# Side-chain chemistry at an antibody interface with a putative *Escherichia coli* signal transduction protein

A surface that mixes exposed aromatic rings, charged side chains and free backbone groups poses a difficult chemical problem. A binder must cover the nonpolar parts while compensating any polar group that it strips of water. Here an antibody Fv faces such a site on a putative signal transduction protein from *Escherichia coli*, whose sequence may represent a single domain. All complexes described are computer models, and the binding outcomes are predictions drawn from them, not measurements.

Target sequence: MNSCDFRVFLQEFGTTVHLSLPGSVSEKERLLLKLLMQGMSVTEISQYRNRSAKTISHQKKQLFEKLGIQSDITFWRDIFFQYNPEIISATGSNSP

Starting Fv: VH: QVQLVQSGAEVKKPGASVKVSCKVSGYDIFFQIFHWVRQAPGKGLEWMGGFLPIFNVTIYAQKFQGRVTMTEDTSTDTAYMELSSLRSEDTAVYYCATTDFPSSYGYILDPWGRGTLVTVSS VL: QSALTQPPSASGSPGQSVTISCTGTSSDVGYYNYVSWYQQHPGKAPKLMIYEVSERPSGVPDRFSGSKSGNTASLTVSGLQAEDEADYYCSSYDRREKEVVFGTGTKVTVL

Folding the sequences together gives this model.
Amino acid sequence: MNSCDFRVFLQEFGTTVHLSLPGSVSEKERLLLKLLMQGMSVTEISQYRNRSAKTISHQKKQLFEKLGIQSDITFWRDIFFQYNPEIISATGSNSP
Amino acid sequence: QVQLVQSGAEVKKPGASVKVSCKVSGYDIFFQIFHWVRQAPGKGLEWMGGFLPIFNVTIYAQKFQGRVTMTEDTSTDTAYMELSSLRSEDTAVYYCATTDFPSSYGYILDPWGRGTLVTVSS
Amino acid sequence: QSALTQPPSASGSPGQSVTISCTGTSSDVGYYNYVSWYQQHPGKAPKLMIYEVSERPSGVPDRFSGSKSGNTASLTVSGLQAEDEADYYCSSYDRREKEVVFGTGTKVTVL
Repeated sequence: MNSCDFRVFLQEFGTTVHLSLPGSVSEKERLLLKLLMQGMSVTEISQYRNRSAKTISHQKKQLFEKLGIQSDITFWRDIFFQYNPEIISATGSNSP
Repeated sequence: QVQLVQSGAEVKKPGASVKVSCKVSGYDIFFQIFHWVRQAPGKGLEWMGGFLPIFNVTIYAQKFQGRVTMTEDTSTDTAYMELSSLRSEDTAVYYCATTDFPSSYGYILDPWGRGTLVTVSS
Repeated sequence: QSALTQPPSASGSPGQSVTISCTGTSSDVGYYNYVSWYQQHPGKAPKLMIYEVSERPSGVPDRFSGSKSGNTASLTVSGLQAEDEADYYCSSYDRREKEVVFGTGTKVTVL
């Protein structure tokens, strides 16, 4: 089996995204995906990782190509259709 | 590309409820992030809440907690916002707005519906 | 939860520049780069002009620019034109309260 378990907690939504990624996705690429899923912009990731924004943007484009993600606009649609992630809510929403 | 068509203007009495609709065309509502924003006459923009159908998550602004309900019907690509126990200060234009759900969380409101005027008067 | 603070008005002559401030806190404007700016003409829905502090959507002219330092974001409209006369709202996301927040609004007048 050529896949790896991937989890990220989305604090803004109280939700864990859980999916299997291709084994070809490196540890650095999984970190980038995690930061993207957590809502960080290229600029914020650039600062967090102490890399130029151009470098992060290039790595993001390569990651998208590897994962079959067409664009920022279709990011979650492509992930949902290709990887069928498990979405696990920690608690109810702040609705009444 | 994505277009939002809101229901027509409404006049309500204090204590009633109103349900505003926002029909999406050009994209599946399941993959949109929806926001409801209101604007009282001559006043600024006020965020009421938002929901992400793909994560089954709804977040209501604290000010409206207990009075607002946001729902959707994926078979008709229509979002709804219902505000109960109306008061005169709830007179406002109610906008729906969406964003594609980009990797940076969709705090971007684009496009906007044209708005629905709700007037609360006795 | 407080609105983001903007000056109530700003003005400039055609061809000049106007800069609008948007002051928040370390939990919103000062936290991540989730600052947007919206233009609203009377009777119209808001229109996105700037997102992620400084990015322009397609179709927005480059005379609109944004920046941020600390807890304060700024929108600059250069080369003012008559159609720039509108209300302008900043927005951000409050990570503590988990809510979208808007600024108090700035009326820009083109003299």

Numbering is sequential along each chain and follows no antibody scheme. Binder residues carry the prefix VH or VL, and unprefixed residues belong to the target. Each mutant is built on, and compared with, the best design so far, initially the starting Fv.

## 1. VH P102R and VH S103R

In CDR-H3, VH P102 rests on D72, while VH S103 contacts L36 and F75 and makes a backbone hydrogen bond with G39. With arginine at both positions, predicted affinity decreases sharply. The mutant cannot be placed reliably; two long cations may be too much for this space.

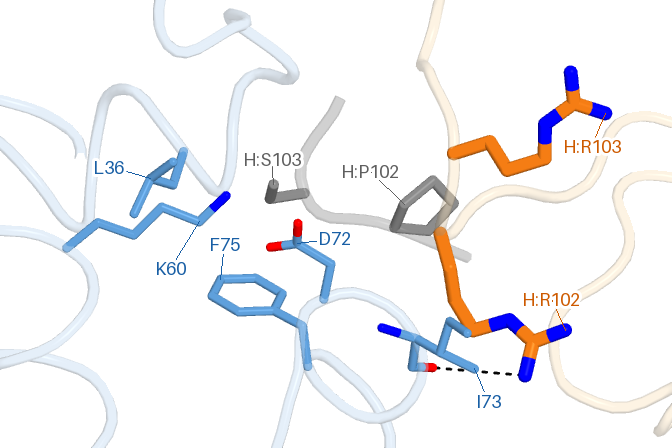
VH P102R and VH S103R with target L36, K60, D72, I73 and F75; in the close-ups, old side chains are gray, new ones orange and target residues blue. Each close-up shows one of several predicted models, with close polar atoms joined by dashes; the discussion ignores those that don't recur across predictions.

## 2. VL E97L

VL E97, in CDR-L3, has no lasting contact with the target. Replacing it with leucine is predicted to be neutral and is not retained. Leucine makes no steady contact either, which probably explains the indifference.

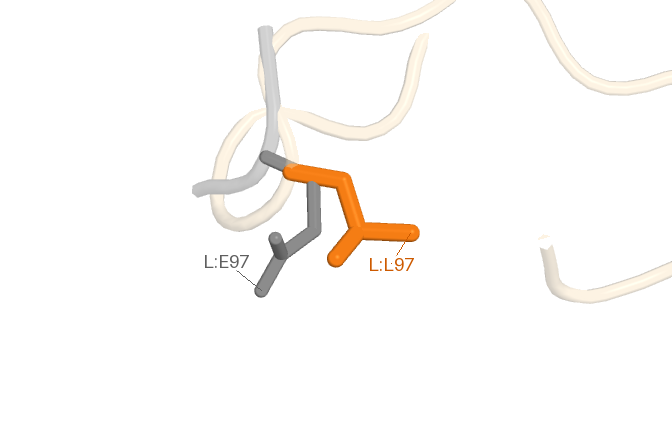
VL E97L, with no target residue near enough to draw.

## 3. VH I54Y and VH V57T

In CDR-H2, VH I54 lies against W76 and F80, and VH V57 against F13. The tyrosine and threonine mutant is a far poorer predicted binder. Its pose is uncertain, but both replacements bring hydroxyl groups to an aromatic patch, where burying them could be costly.

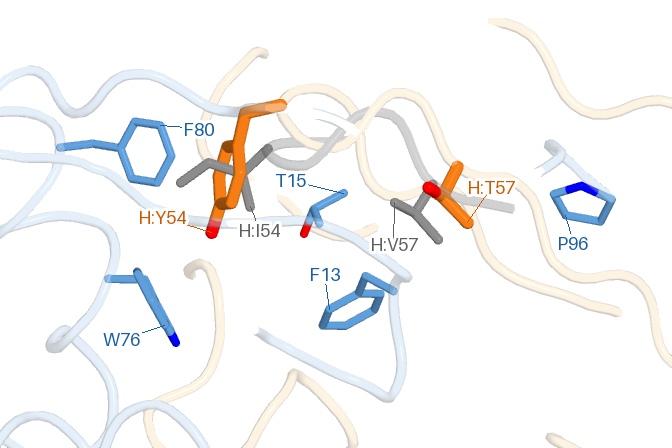
VH I54Y and VH V57T with target F13, T15, W76, F80 and P96.

## 4. VH F31G, VL Y32Q and VL E52S

VH F31, in CDR-H1, covers R77, F80 and F81. VL Y32, in CDR-L1, touches E44, and VL E52 has no steady partner. Together the replacements are computed to be highly unfavorable. No dependable complex emerges, and the removal of two contacting rings is a plausible cause.

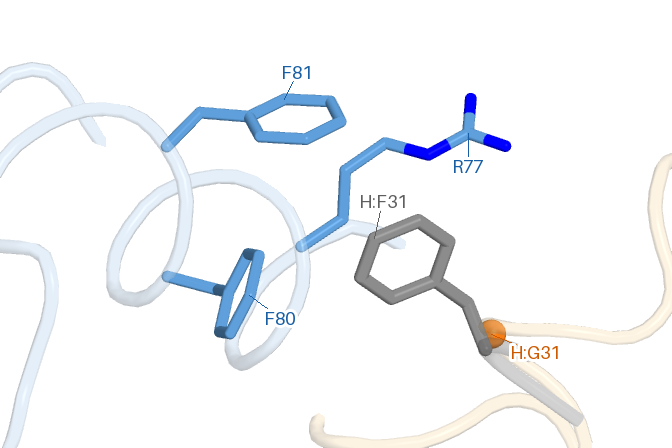
VH F31G with target R77, F80 and F81, the mutant superposed on the earlier design's pose.

## 5. VH F31L, VH D100S and VH Y107G

This mutant shortens VH F31 to leucine and also alters VH D100, which meets I73, and VH Y107, which grazes E12. In the prediction it scores far below the starting Fv. Its orientation is unresolved, so lost packing cannot be distinguished from a loosened CDR-H3.

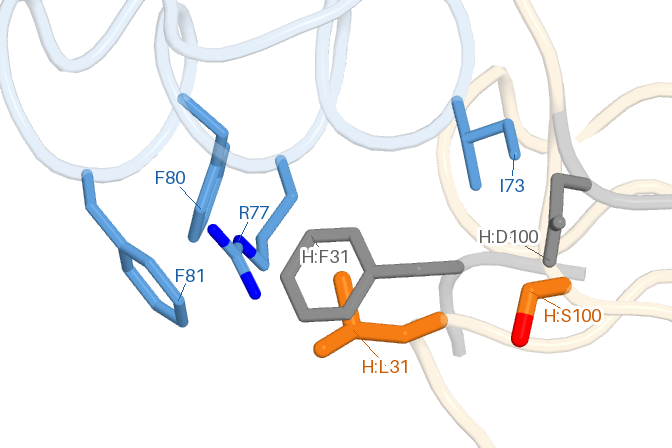
VH F31L and VH D100S with target I73, R77, F80 and F81.

## 6. VH L52Y

VH L52 sits against F13. With tyrosine here, predicted affinity is about unchanged, and leucine stays. The new ring contacts the same residue, suggesting room for a larger side chain without any clear gain.

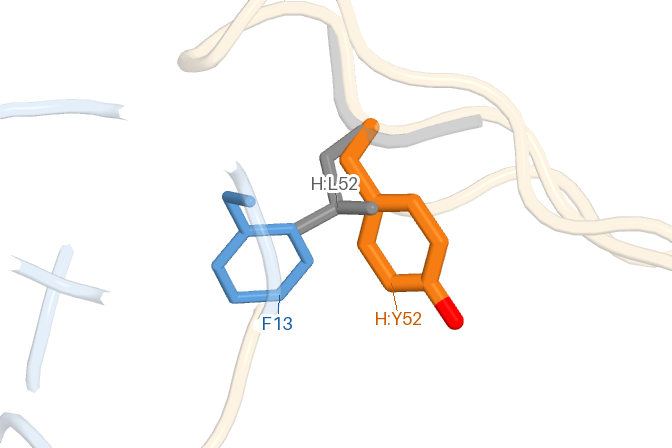
VH L52Y with target F13.

## 7. VH F101L and VH Y105N

VH F101 contacts F13 and W76. VH Y105 spreads over E12, F13 and M37 to G39, hydrogen bonding to the M37 backbone. The double replacement is predicted to be strongly deleterious. No credible pose results, perhaps because the shorter side chains cannot span these surfaces.

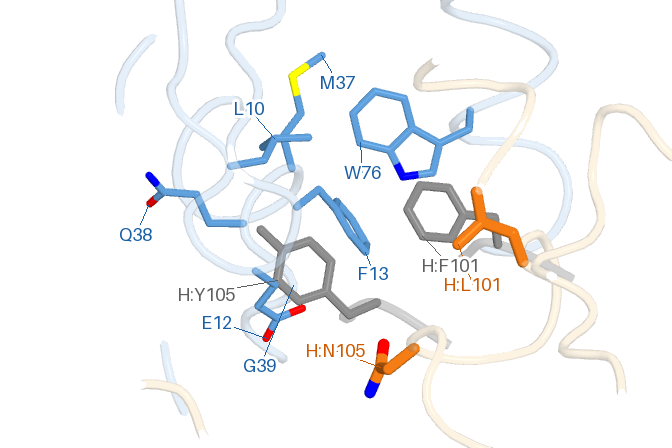
VH Y105N and VH F101L with target L10, E12, F13, M37, Q38, G39 and W76.

## 8. VH S103N and VL Y34E

Both original residues hydrogen bond to the G39 backbone, and VH S103 also touches L36 and F75. The mutant is a poorer predicted binder, and its placement is doubtful. Asparagine may crowd the serine's niche, or glutamate may fail to reproduce the tyrosine's bond.

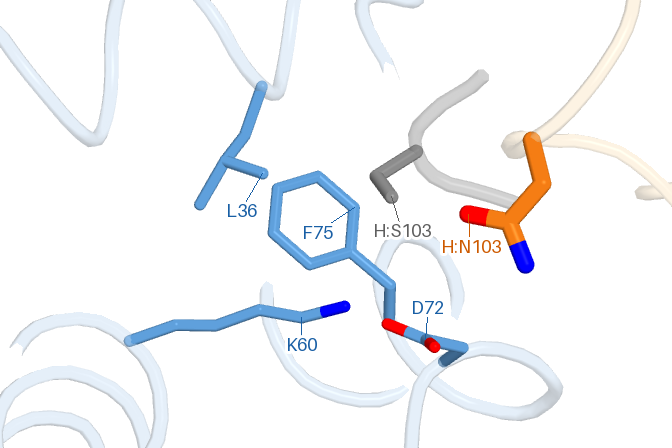
VH S103N with target L36, K60, D72 and F75.

## 9. VH D28W and VH P102F

Aromatic residues replace VH D28, which has no stable contact, and VH P102, beside D72. Predicted affinity decreases steeply. The model settles on no trustworthy pose, though a phenyl ring would offer nothing to the polar groups around VH position 102.

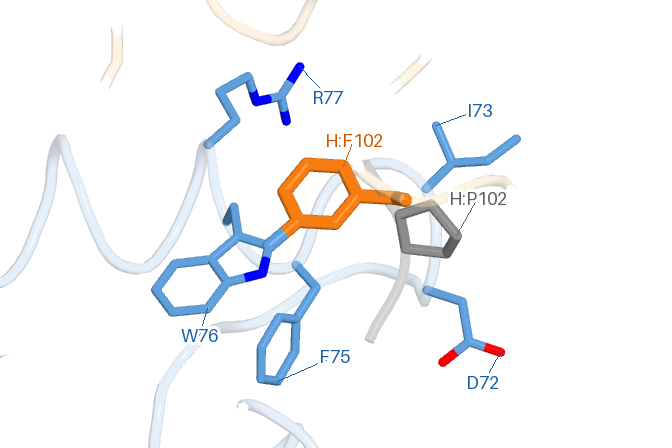
VH P102F with target D72, I73, F75, W76 and R77.

## 10. VL Y32R

VL Y32 lies against the acidic side chain of E44. The arginine mutant is a better predicted binder and becomes the best design so far. VL R32 keeps that packing, forms a salt bridge with E44 and hydrogen bonds to the Q38 backbone, while VL Y31 gains a hydrogen bond to E12. The benefit belongs to this one replacement and probably comes from pairing a carboxylate with a long, positively charged donor.

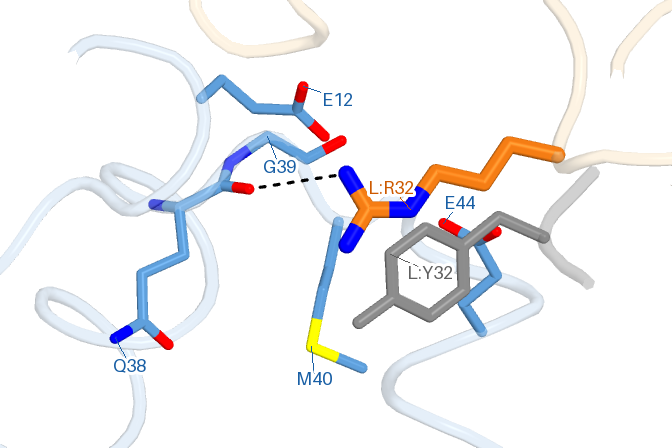
VL Y32R with target E12, Q38, G39, M40 and E44.

## 11. VH L52Y and VL Y93L

Tyrosine again replaces VH L52 beside F13, and leucine replaces VL Y93, which now both touches and hydrogen bonds to E12. The combination is computed to be very unfavorable. VH Y52 still meets F13, but VL L93 loses hold of the target. The hydrogen bonds from VH Y27 to R77 and from VH S103 to the D72 backbone also disappear. Because VH L52Y was neutral on the earlier background, depriving E12 of a polar partner is the likelier cause.

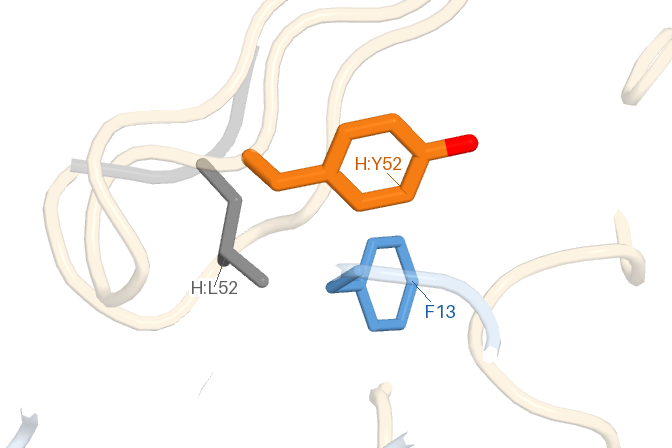
VH L52Y with target F13.

## 12. VH F31I and VH L52I

Isoleucine replaces VH F31, currently on R77 and F80, and VH L52, on F13. The mutant's prediction falls far below that of the best design so far, and no reliable pose is found. Both positions remain hydrophobic, so shape presumably matters too.

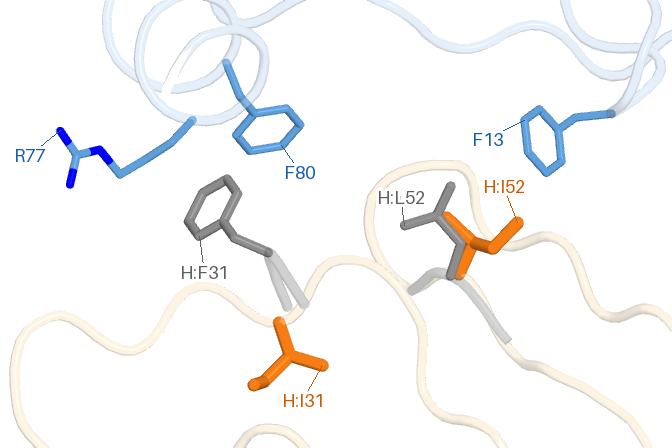
VH F31I and VH L52I with target F13, R77 and F80.

## 13. VH S103N, VH Y105W and VL Y93L

Here VH S103 hydrogen bonds to D72 and touches F75, VH Y105 binds the M37 backbone, and VL Y93 binds E12. Replacing all three is predicted to be deleterious. VH N103 only skims its surroundings, and VL L93 has no steady contact. VH W105 reaches L10 and bonds to the Q38 backbone but leaves E12, as does VL Y31. The added ring surface apparently cannot offset the lost polar contacts.

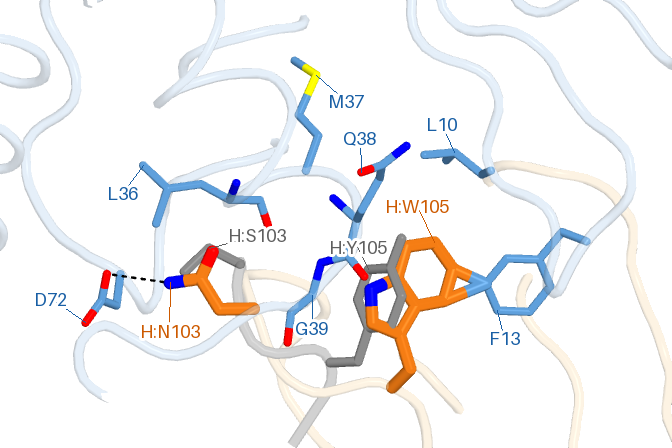
VH Y105W and VH S103N with target L10, F13, L36, M37, Q38, G39 and D72.

## 14. VH P102E and VH Y105R

VH P102 now only brushes D72, I73 and W76, while VH Y105 covers E12, F13 and M37 to G39. With glutamate and arginine in their places, predicted affinity increases, and both are carried forward.

VH E102 nestles against I73 to W76, hydrogen bonds to the backbone of F75, W76 and R77, and forms a salt bridge with R77. It seems to cap the start of a helix, where free amide NH groups welcome a carboxylate; arginine and phenylalanine could not do this. VH R105 preserves the M37 bond and adds a salt bridge with E12. Elsewhere, VH Y107 bonds to E12 and VL K98 to the Q11 backbone, while VH Y27 releases R77. Either replacement, or both, could account for the gain.

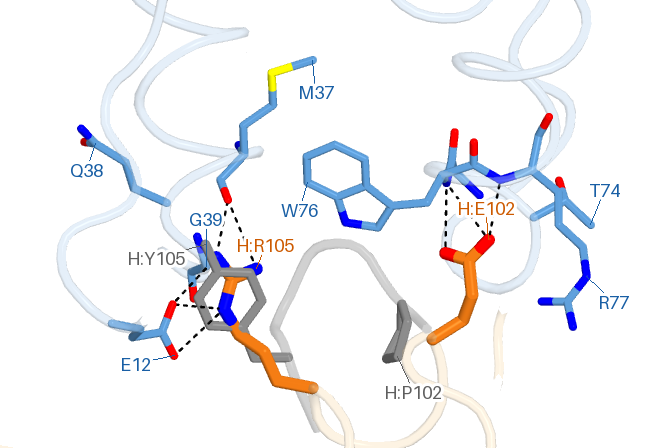
VH Y105R and VH P102E with target E12, M37, Q38, G39, T74, F75, W76 and R77.

## 15. VH L52W, VL Y93K and VL K98N

VH L52 contacts F13, VL Y93 now only grazes E12, and VL K98 bonds to the Q11 backbone. The triple replacement is computed to be favorable and is adopted. VH W52 stays on F13, VL K93 forms a salt bridge with E12, and VL N98 moves against E12, which loses its bond to VH Y107. Lysine supplies the polar partner that leucine could not, a likely contribution, although none of the three is isolated.

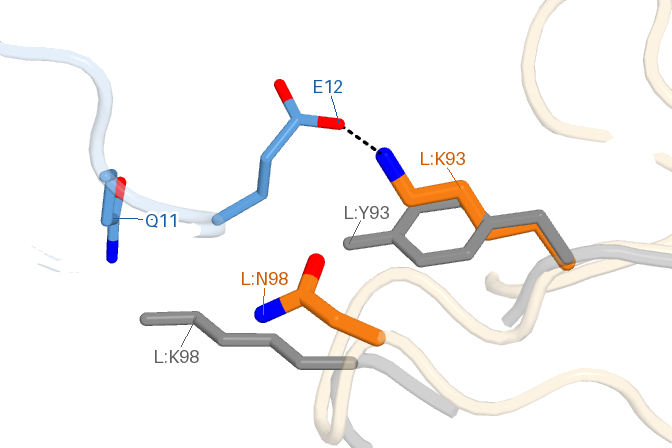
VL K98N and VL Y93K with target Q11 and E12.

## 16. VH F31N, VH E102L and VH R105V

VH F31 now covers W76, R77 and F80, VH E102 holds the helix backbone and R77, and VH R105 pairs with E12. This mutant is a much poorer predicted binder. VH N31 and VH L102 make only glancing contact, VH V105 makes nothing steady, and a salt bridge from VH D100 to R77 breaks. Aromatic packing and charge pairing are lost together, and both probably count.

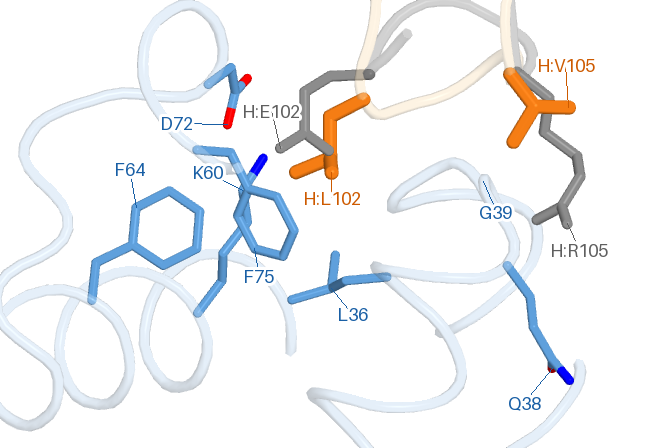
VH E102L and VH R105V with target L36, Q38, G39, K60, F64, D72 and F75, the old binder superposed on the new pose.

## 17. VH F30V, VH R105H and VL R32Q

VH F30 rests on F80, while VH R105 and VL R32 pair with E12 and E44, respectively. The replacements lower predicted affinity greatly. VH V30 falls away from the target, and VL Q32 scarcely reaches E44. VH H105 hydrogen bonds to E12 and the M37 backbone but forms no salt bridge, and VH E102 loses its own with R77. Neutral donors appear to be poor substitutes for charge, though the missing ring may contribute.

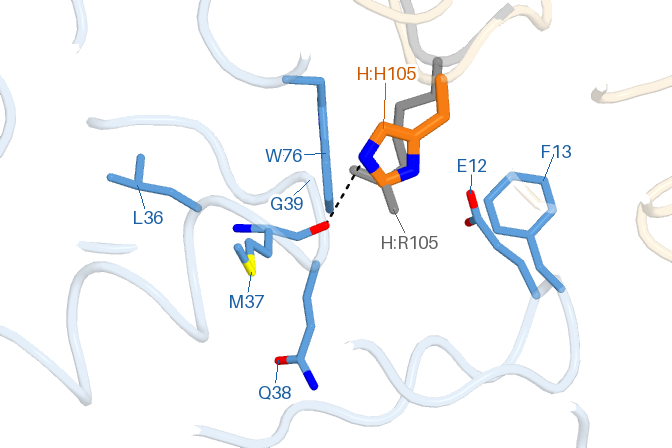
VH R105H with target E12, F13, L36, M37, Q38, G39 and W76.

## 18. VH F31N and VL R32I

Asparagine replaces VH F31, on W76, R77 and F80, and isoleucine replaces VL R32, which touches M40 and pairs with E44. The pair is predicted to be severely deleterious. The new residues merely brush R77 and E44, respectively, and the salt bridge from VH E102 to R77 is lost. A polar group facing rings and a hydrocarbon facing a carboxylate both look mismatched.

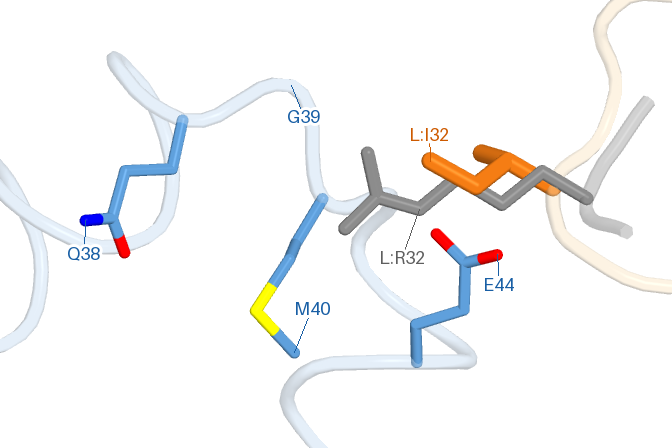
VL R32I with target Q38, G39, M40 and E44.

## What the target asks of a binder

The best design overall is mutant 15, which carries VH L52W, VH P102E, VH Y105R, VL Y32R, VL Y93K and VL K98N. It is a far better predicted binder than the starting Fv, and its interface is modeled with confidence.

Final Fv: VH: QVQLVQSGAEVKKPGASVKVSCKVSGYDIFFQIFHWVRQAPGKGLEWMGGFWPIFNVTIYAQKFQGRVTMTEDTSTDTAYMELSSLRSEDTAVYYCATTDFESSRGYILDPWGRGTLVTVSS VL: QSALTQPPSASGSPGQSVTISCTGTSSDVGYRNYVSWYQQHPGKAPKLMIYEVSERPSGVPDRFSGSKSGNTASLTVSGLQAEDEADYYCSSKDRRENEVVFGTGTKVTVL

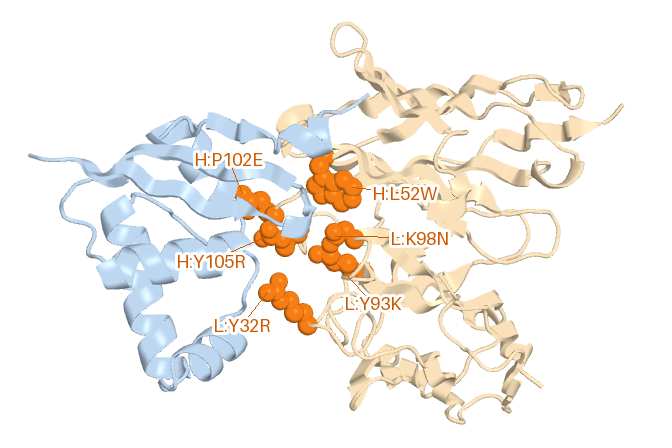
The final complex, with the target pale blue, the binder pale orange and side chains that differ from the start as orange spheres.

The predictions favor a hydrophobic core flanked by complementary charges. The patch formed by F13, W76 and F80 is covered by aromatic VH F30, VH F31, VH W52, VH F55 and VH F101, together with aliphatic VH I54 and VH V57. Every mutant that replaces VH F31 fares much worse, although it is never changed alone.

Around this core, the models prefer arginine at VL 32 for E44, the best-isolated gain. They also favor long cations at VH 105 and VL 93 for E12, and glutamate at VH 102 for R77 and the backbone of F75 to R77, supported by VH D100. A small serine appears to suit VH 103.

The predictions argue against shrinking the core rings or adding polarity at VH 54 and VH 57. They likewise disfavor cationic or nonpolar replacements for VH E102, and aliphatic side chains opposite E12 or E44. Most of these preferences rest on combined replacements and are less certain for any single position.